# Side-chain swaps in a nanobody modelled against a glutathione S-transferase

The binder, a 124-residue nanobody, covers a largely helical surface of a gammaproteobacterial glutathione S-transferase, where hydrophobic side chains lie among polar and charged ones. All structures and outcomes here are computed, and none has been confirmed by experiment.

Target sequence: MSLNPNGKIPVLVLEDGRVLSESNAILGYLAEGTKFIPTDTFIKAKMYQWMFFEQYSHEPFIAVARFINKYLGLPPERIEEYHNLQPKGHKALSIMDNALVEHDYLVGNELTIADIALYAYTHVAEEGGFNLKLYPNIQVWCQRIREYLGYVDMI

Starting binder: QVQLVESGGGSVQAGGSLRLSCAASGSIFSYPLMAWFRQAPGKGREGVAVIVAGKAYYDAVKGRFTISQDNAKNTLYLQMNSLKPEDTAMYYCAAINLLNIALRLLGGEGYYYWGQGTQVTVSS

The two are predicted to dock like this:
Amino acid sequence: MSLNPNGKIPVLVLEDGRVLSESNAILGYLAEGTKFIPTDTFIKAKMYQWMFFEQYSHEPFIAVARFINKYLGLPPERIEEYHNLQPKGHKALSIMDNALVEHDYLVGNELTIADIALYAYTHVAEEGGFNLKLYPNIQVWCQRIREYLGYVDMI
Amino acid sequence: QVQLVESGGGSVQAGGSLRLSCAASGSIFSYPLMAWFRQAPGKGREGVAVIVAGKAYYDAVKGRFTISQDNAKNTLYLQMNSLKPEDTAMYYCAAINLLNIALRLLGGEGYYYWGQGTQVTVSS
């Protein structure tokens, strides 16, 4: 499952040769039939709304800023690009933080694959220059997810 | 953390069969991806068979190995048929949860949970 991140997307190849790409689609496939996908039609639609938010409004700014800063070492020719990513990354984090005011998780009070997908780059967003102290509900949410998955591993 | 314990390894002549078992110390439904890996001397660890969400999906050895699971017993199996000397290796059971899958898919470091391994030796 690991692939070169240089424009390549991880893929899942099935026994019959069928191929599934896009991390969020793969997550949905792997989580099908589990408690991490809601059964209520509207709540599931809210879950997908956050999955698309991750793909379109979060990852392109948070993950790219992290790549420039952490893996490239913030080279001079990329500094303006890095700074231009910051407002949109902060907008995404603000939207998440506001949603978490009333709920333990992004969709509601139960963990879904939306939380898992957004956690992946959010919990390391400071590596891309995003000060998570500005987002207290995100900080609590990150701790809650870490503890939740530790509990599941013990059961 | 989950504990995975493999058994069923041993020595067998070429053409023979073995069935490996992996006992899990918790519900294997908590791990949407479980797999068998192997490592021959001097080589890297390679995936052999993967079961996804309780369904068998991958067989790297072209139909000779079959992965399955028994949820009532919390046990993963690898049925190995038509064994060849090239199959000689240490065989490991592995499991990964959704968070660790997401971390690996998104370029981070995701963690597999590994058993201690069971040796399979195939003599010619």

Numbering is sequential along each chain, with no antibody scheme applied. At the start, CDR3 supplies most contacts, laying hydrophobic residues between L98 and L106 against target residues including L27, L30, F36, I116 and A120. Every swap is in the binder, and each step builds on the best design so far.

## CDR3 and the helical face

Step 1 is I101V, and the variant is predicted to bind about as well as the starting design. Valine is one carbon shorter than isoleucine but still reaches target L30, and binder V52 gains a contact with target M1. The starting design stays.

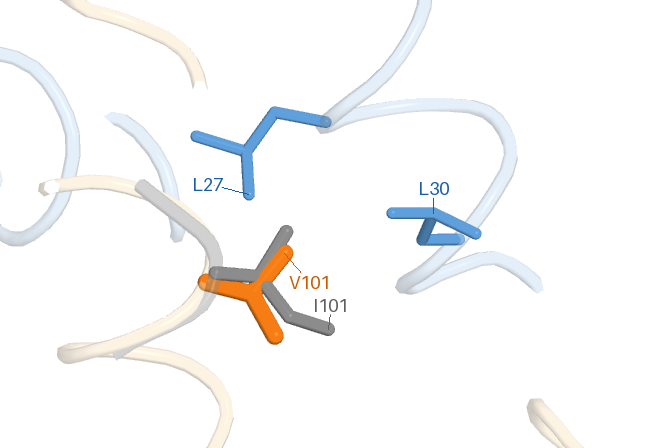
I101V beside target L27 and L30, with the old side chain gray, the new one orange and target residues blue. Dashes in these pictures mark polar contacts in a single prediction; the text goes by what most predictions agree on, which may be fewer bonds.

Step 2, Y57L+L98F+L106K, yields a binder expected to grip about as firmly as the best design so far. K106 trades some of leucine's packing for hydrogen bonds to target S23 and N24 and salt bridges to target E54 and E59, while F98 adds target L30. However, the pose shifts, I101 loses target L30, and L57 in CDR2 only grazes the surface. Gains and losses may cancel, and the swaps are not kept.

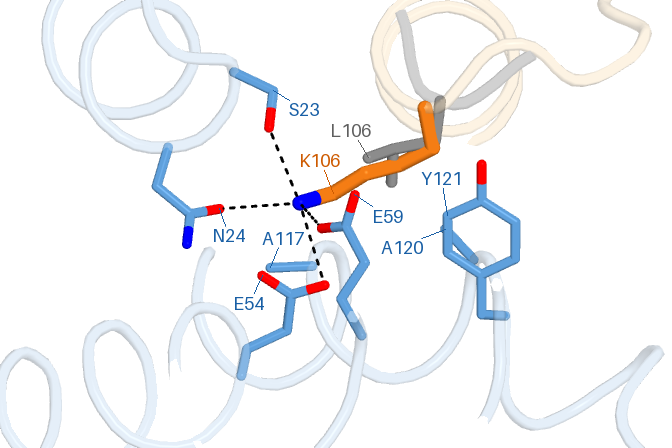
L106K with target S23, N24, E54, E59 and Y121.

## CDR1 and the flanks of the site

In step 3, S30N strengthens the predicted association. The CDR1 serine has no lasting target contact, whereas the longer asparagine lies against target V152 and hydrogen-bonds to its backbone. This added anchor plausibly explains the gain, although packing also changes elsewhere: V50 gains target L3 and L98 loses target A31. S30N is carried forward.

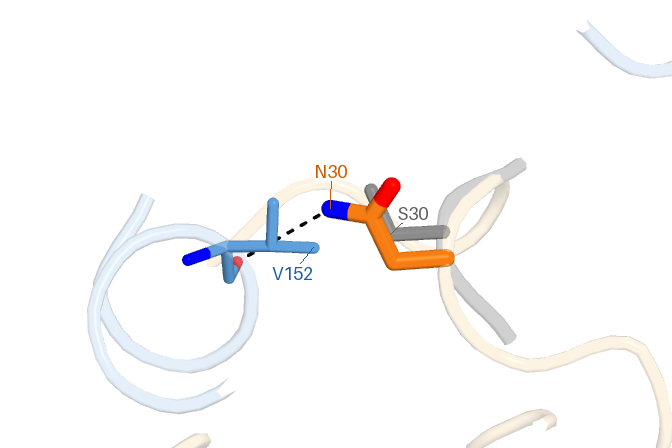
S30N next to target V152.

After L98A+I101Y+R104E in step 4, predicted binding deteriorates sharply. The model finds no reliable placement for the variant. Beforehand, L98 rests on target L27, F36 and I116, I101 on target L30, and R104 hydrogen-bonds to the backbone of target N4 and P5. Lost hydrophobic bulk, crowding or charge reversal could each be responsible, and the set is dropped.

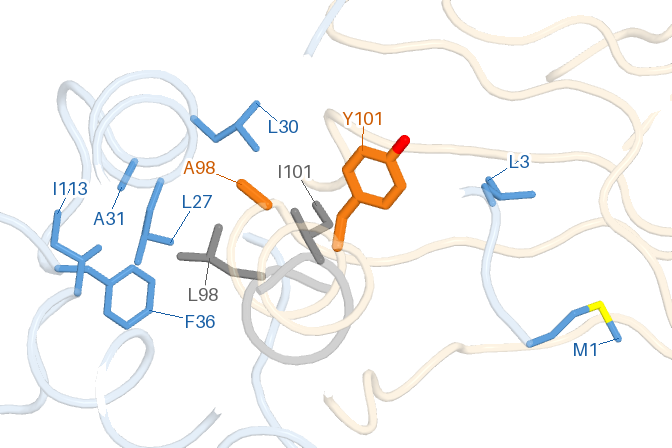
L98A and I101Y with target L27, L30, A31 and F36.

Step 5 tests G26L in CDR1, and the variant is predicted to bind more weakly than the best design so far. Leucine packs against target I155, which glycine only brushes, and L98 regains target A31. These added contacts do not explain the decline; the loop may need glycine's backbone freedom. G26 stays.

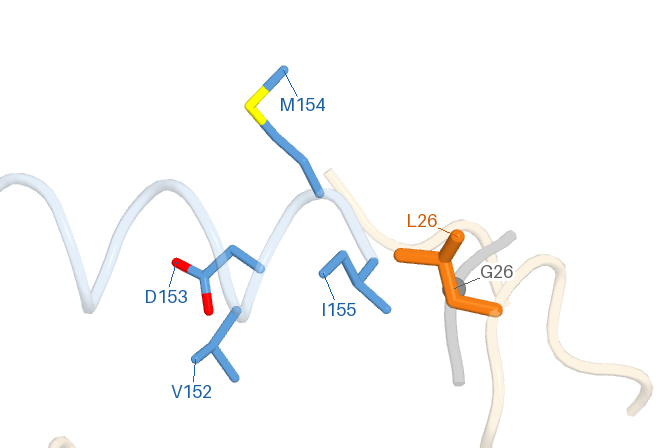
G26L near target V152, D153, M154 and I155.

Step 6, E109D, yields a binder expected to grip less firmly. Neither acid holds a steady target contact from this CDR3 position, yet the pose shifts: V50 leaves target L3, Y57 hydrogen-bonds to target Y29, and L98 touches target A31. The effect appears indirect, and glutamate is retained.

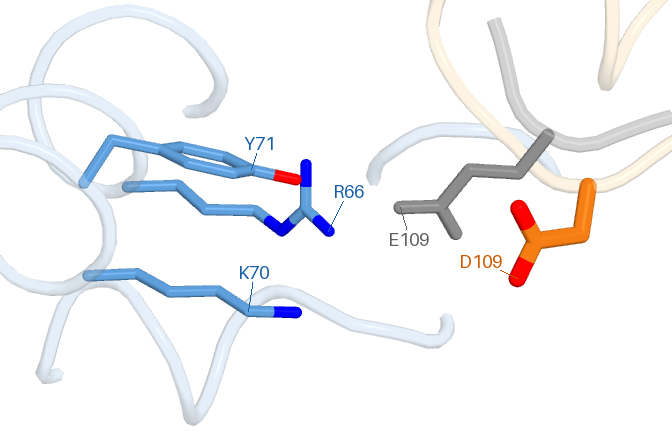
E109D with target R66, K70 and Y71.

## CDR3 from the hydrophobic patch to the glutamates

In step 7, I101L weakens the predicted association and is set aside. Leucine still meets target L30, but L106 loses its packing on target Y121. Since valine is tolerated here, branching next to the backbone, which valine and isoleucine share, may help shape the loop.

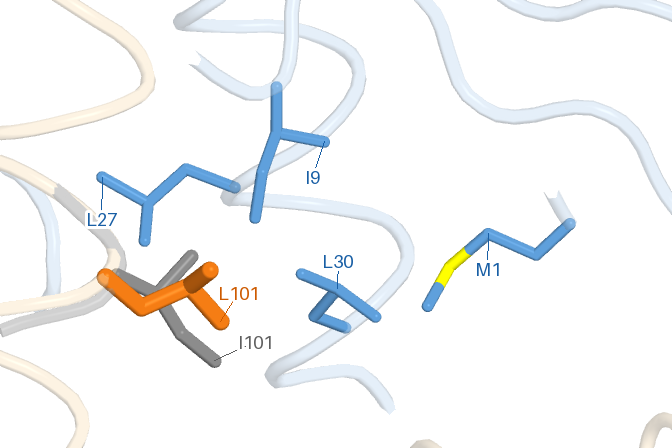
I101L with target L27 and L30.

With Y31L+A102G+R104P in step 8, predicted binding falls steeply. No dependable pose emerges, and the swaps are discarded. They remove the hydroxyl with which Y31 can bond to target D153, the methyl that A102 sets on target L27, and the arginine that bonds to the target backbone at N4 and P5. Glycine and proline may also disturb the CDR3 backbone, but the causes cannot be separated.

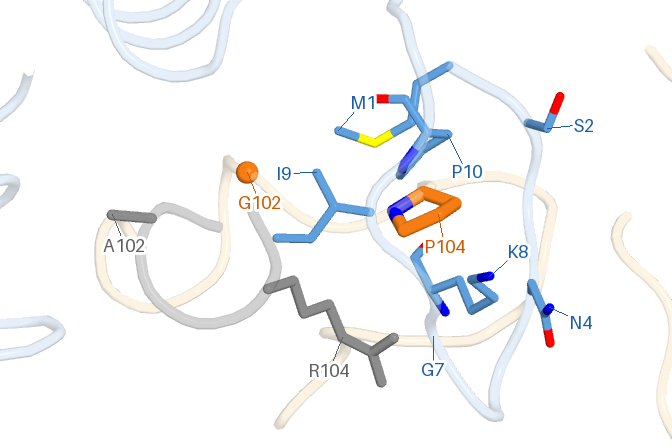
R104P and A102G, laid onto the earlier design's pose, with target N4, G7 and P10.

Step 9 combines Y57L+A102M+L106R, and the variant is predicted to bind much like the best design so far. R106, like the earlier lysine, reaches target S23, N24, E54 and E59. M102 extends beyond target L27 to S23, I116 and A117. Meanwhile the pose shifts, L57 scarcely meets target E15, and L105 loses target L27 and a backbone hydrogen bond to target S23. These losses may offset the new contacts, and nothing is kept.

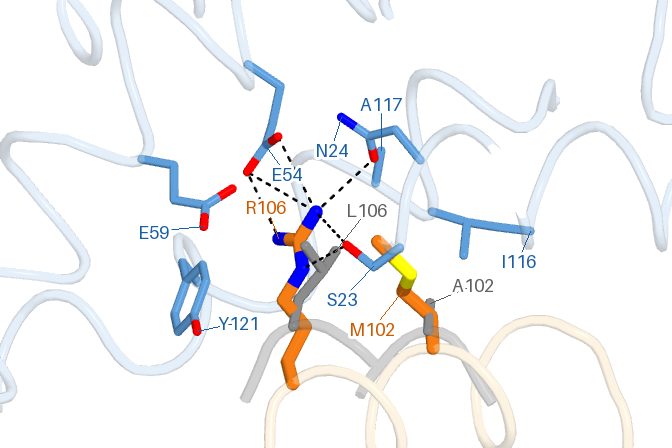
L106R and A102M with target S23, N24, E54, E59 and I116.

Step 10, N97Q+L98P+L103F, yields a binder expected to grip far less firmly. It cannot be placed with confidence and is dropped. In the best design so far, N97 hydrogen-bonds to target D153, L98 sits among target L27, F36 and I116, and L103 rests on target A120. A longer amide, a proline or a bulky ring could each spoil that fit.

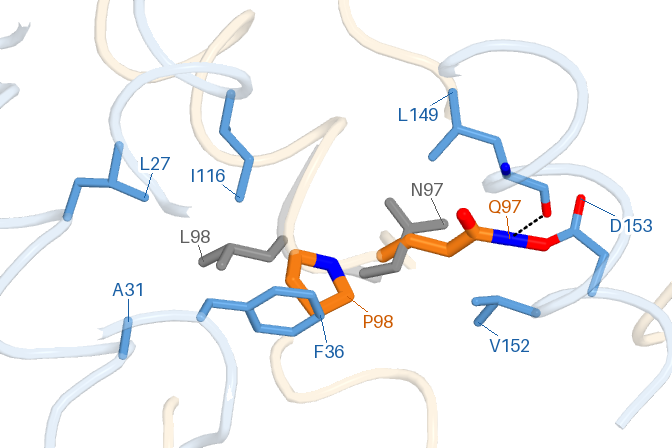
L98P and N97Q with target L27, F36, I116 and D153.

In step 11, Y57L+L106R+G108L strengthens the predicted association. R106 bonds to target N24 and pairs with target E54 and E59, keeping the backbone hydrogen bond to target Y121. L108 covers target A120 and Y121, where glycine made no steady contact, and L57 meets target L14 in place of E15. Step 9 shares two of these swaps, so leucine at 108 may help by replacing the packing on target A120 that L106 supplied, or M102 may have held that variant back. All three swaps are carried forward.

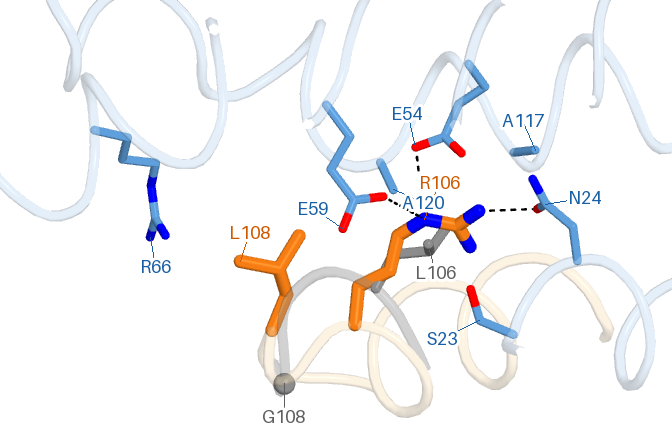
L106R and G108L with target N24, E54, E59 and A120.

Following L99W+I101W+R106N in step 12, predicted binding deteriorates greatly. No convincing pose remains, and the set is rejected. Large tryptophans replace L99, which lies on target Y119, L149 and Y151, and I101, which lies on target L30. Neutral asparagine also cannot form arginine's salt bridges. Both crowding and lost charge are plausible causes.

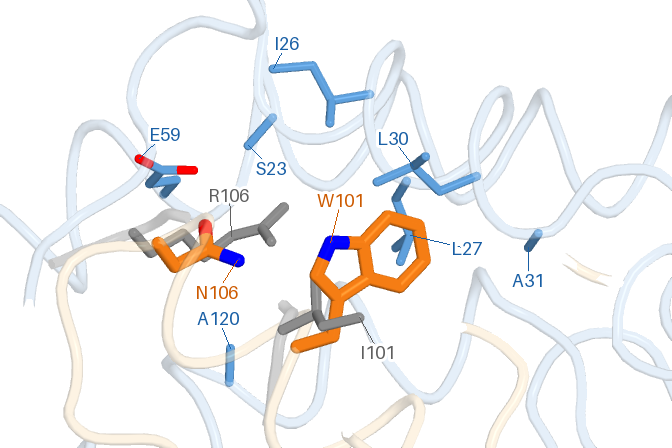
R106N and I101W with target S23, L27, L30 and E59.

## The CDR3 leucines and their surroundings

Step 13 is L98A+L99V+L105F, and the variant is predicted to bind far more weakly than the best design so far. Its position on the target is unresolved. Two swaps shorten leucines that cover target F36, I116, Y119 and L149, while the third puts a ring where L105 meets target L3, S23 and I26. Gaps or clashes may result, and the leucines stay.

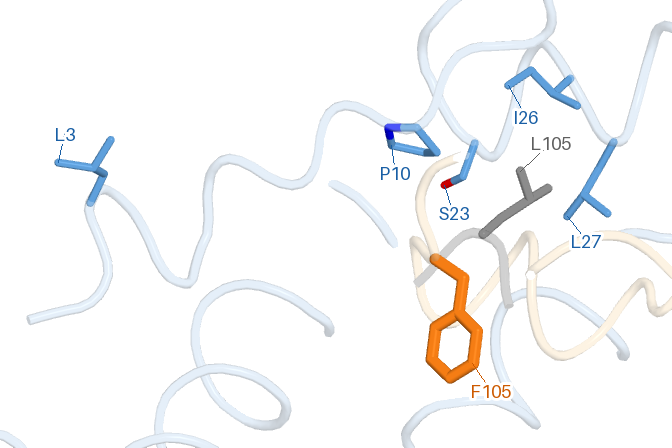
L105F with target L3, S23 and I26.

Step 14, L98I+L105I+L108I, yields a binder expected to grip less firmly. I98 loses target L30, I105 exchanges target L3 for L27, and I108 keeps leucine's partners. The pose shifts, costing the R106 salt bridge to target E59 and the F29 contact with target T34. Because the two amino acids are isomers, shape probably matters beyond hydrophobicity. The set is not kept.

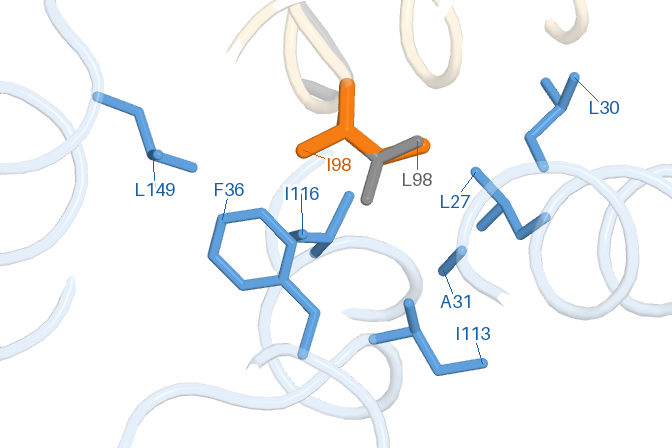
L98I with target L27, L30, F36 and I116.

In step 15, P32A+A56V+L98F strengthens the predicted association. F98 keeps target L30 and F36 and exchanges target L27 and I116 for A31 and T34. A32 and V56 make no lasting contact, replacing residues that only skim the target. As the pose shifts, Y31 settles on target K35 and F36, and K55 bonds to the backbone of target E32, while F29, L57 and I101 lose contacts. Phenylalanine at 98 also appears in step 2 without a net gain, so the benefit may depend on the accompanying swaps. All three are kept.

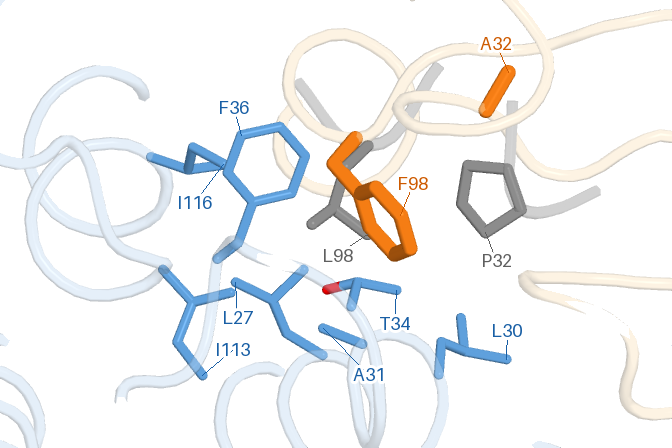
L98F and P32A with target L30, A31, T34 and F36.

After L103I+L105M+L108H in step 16, predicted binding worsens considerably. Yet contacts broaden: I103 adds target H123, M105 adds target L3 and P10, and I101 regains target L30. H108 hydrogen-bonds to target R66 but leaves target A120. That loss of hydrophobic cover may matter, but the contacts do not explain so large a decline. The swaps are dropped.

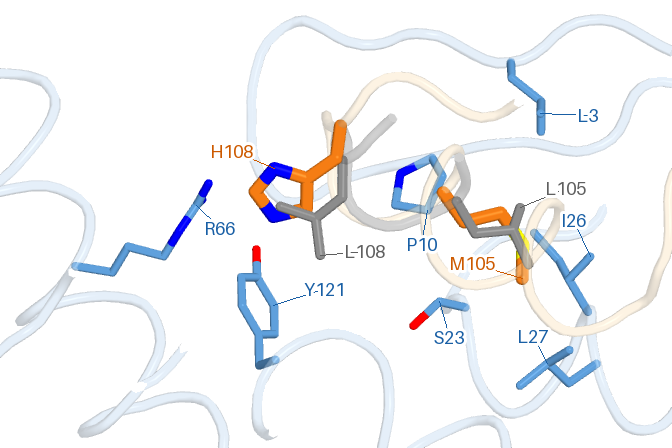
L105M and L108H with target L3, P10, I26, R66 and Y121.

## The complete interface

The best design overall comes from step 15 and carries S30N+P32A+A56V+Y57L+L98F+L106R+G108L. It is predicted to bind far better than the starting design, with moderate confidence in the modelled interface.

Final binder: QVQLVESGGGSVQAGGSLRLSCAASGSIFNYALMAWFRQAPGKGREGVAVIVAGKVLYDAVKGRFTISQDNAKNTLYLQMNSLKPEDTAMYYCAAINFLNIALRLRGLEGYYYWGQGTQVTVSS

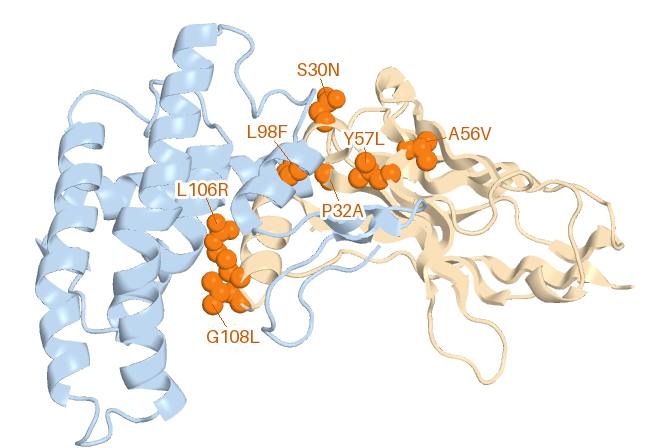
The whole final complex, with the target pale blue, the binder pale orange and side chains that differ from the start as orange spheres.

The predictions favor a hydrophobic CDR3 with closely fitted side chains. Binder position 98 suits phenylalanine or leucine beside target F36. Leucines at 99, 103, 105 and 108 cover target Y119 and L149, A120, I26 and L27, and Y121, respectively. Position 101 suits isoleucine or, in the starting design, valine.

Polar contacts border this core. Arginine at 106 pairs with target E54 and E59, although a positive charge there accompanies a predicted gain only when leucine occupies 108. Binder N97 and Y113 hydrogen-bond to target D153, and Y31 to target K35. Asparagine at 30 is the one swap favored in isolation, though its contact with target V152 is not among those of the final model.

The predictions argue against G26L, I101L and E109D individually. With less certainty about which swap is at fault, they also disfavor sets that shrink position 98, put aromatic rings at 101, 103 or 105, or introduce proline into CDR3. Additional contacts alone do not ensure stronger predicted binding to this surface.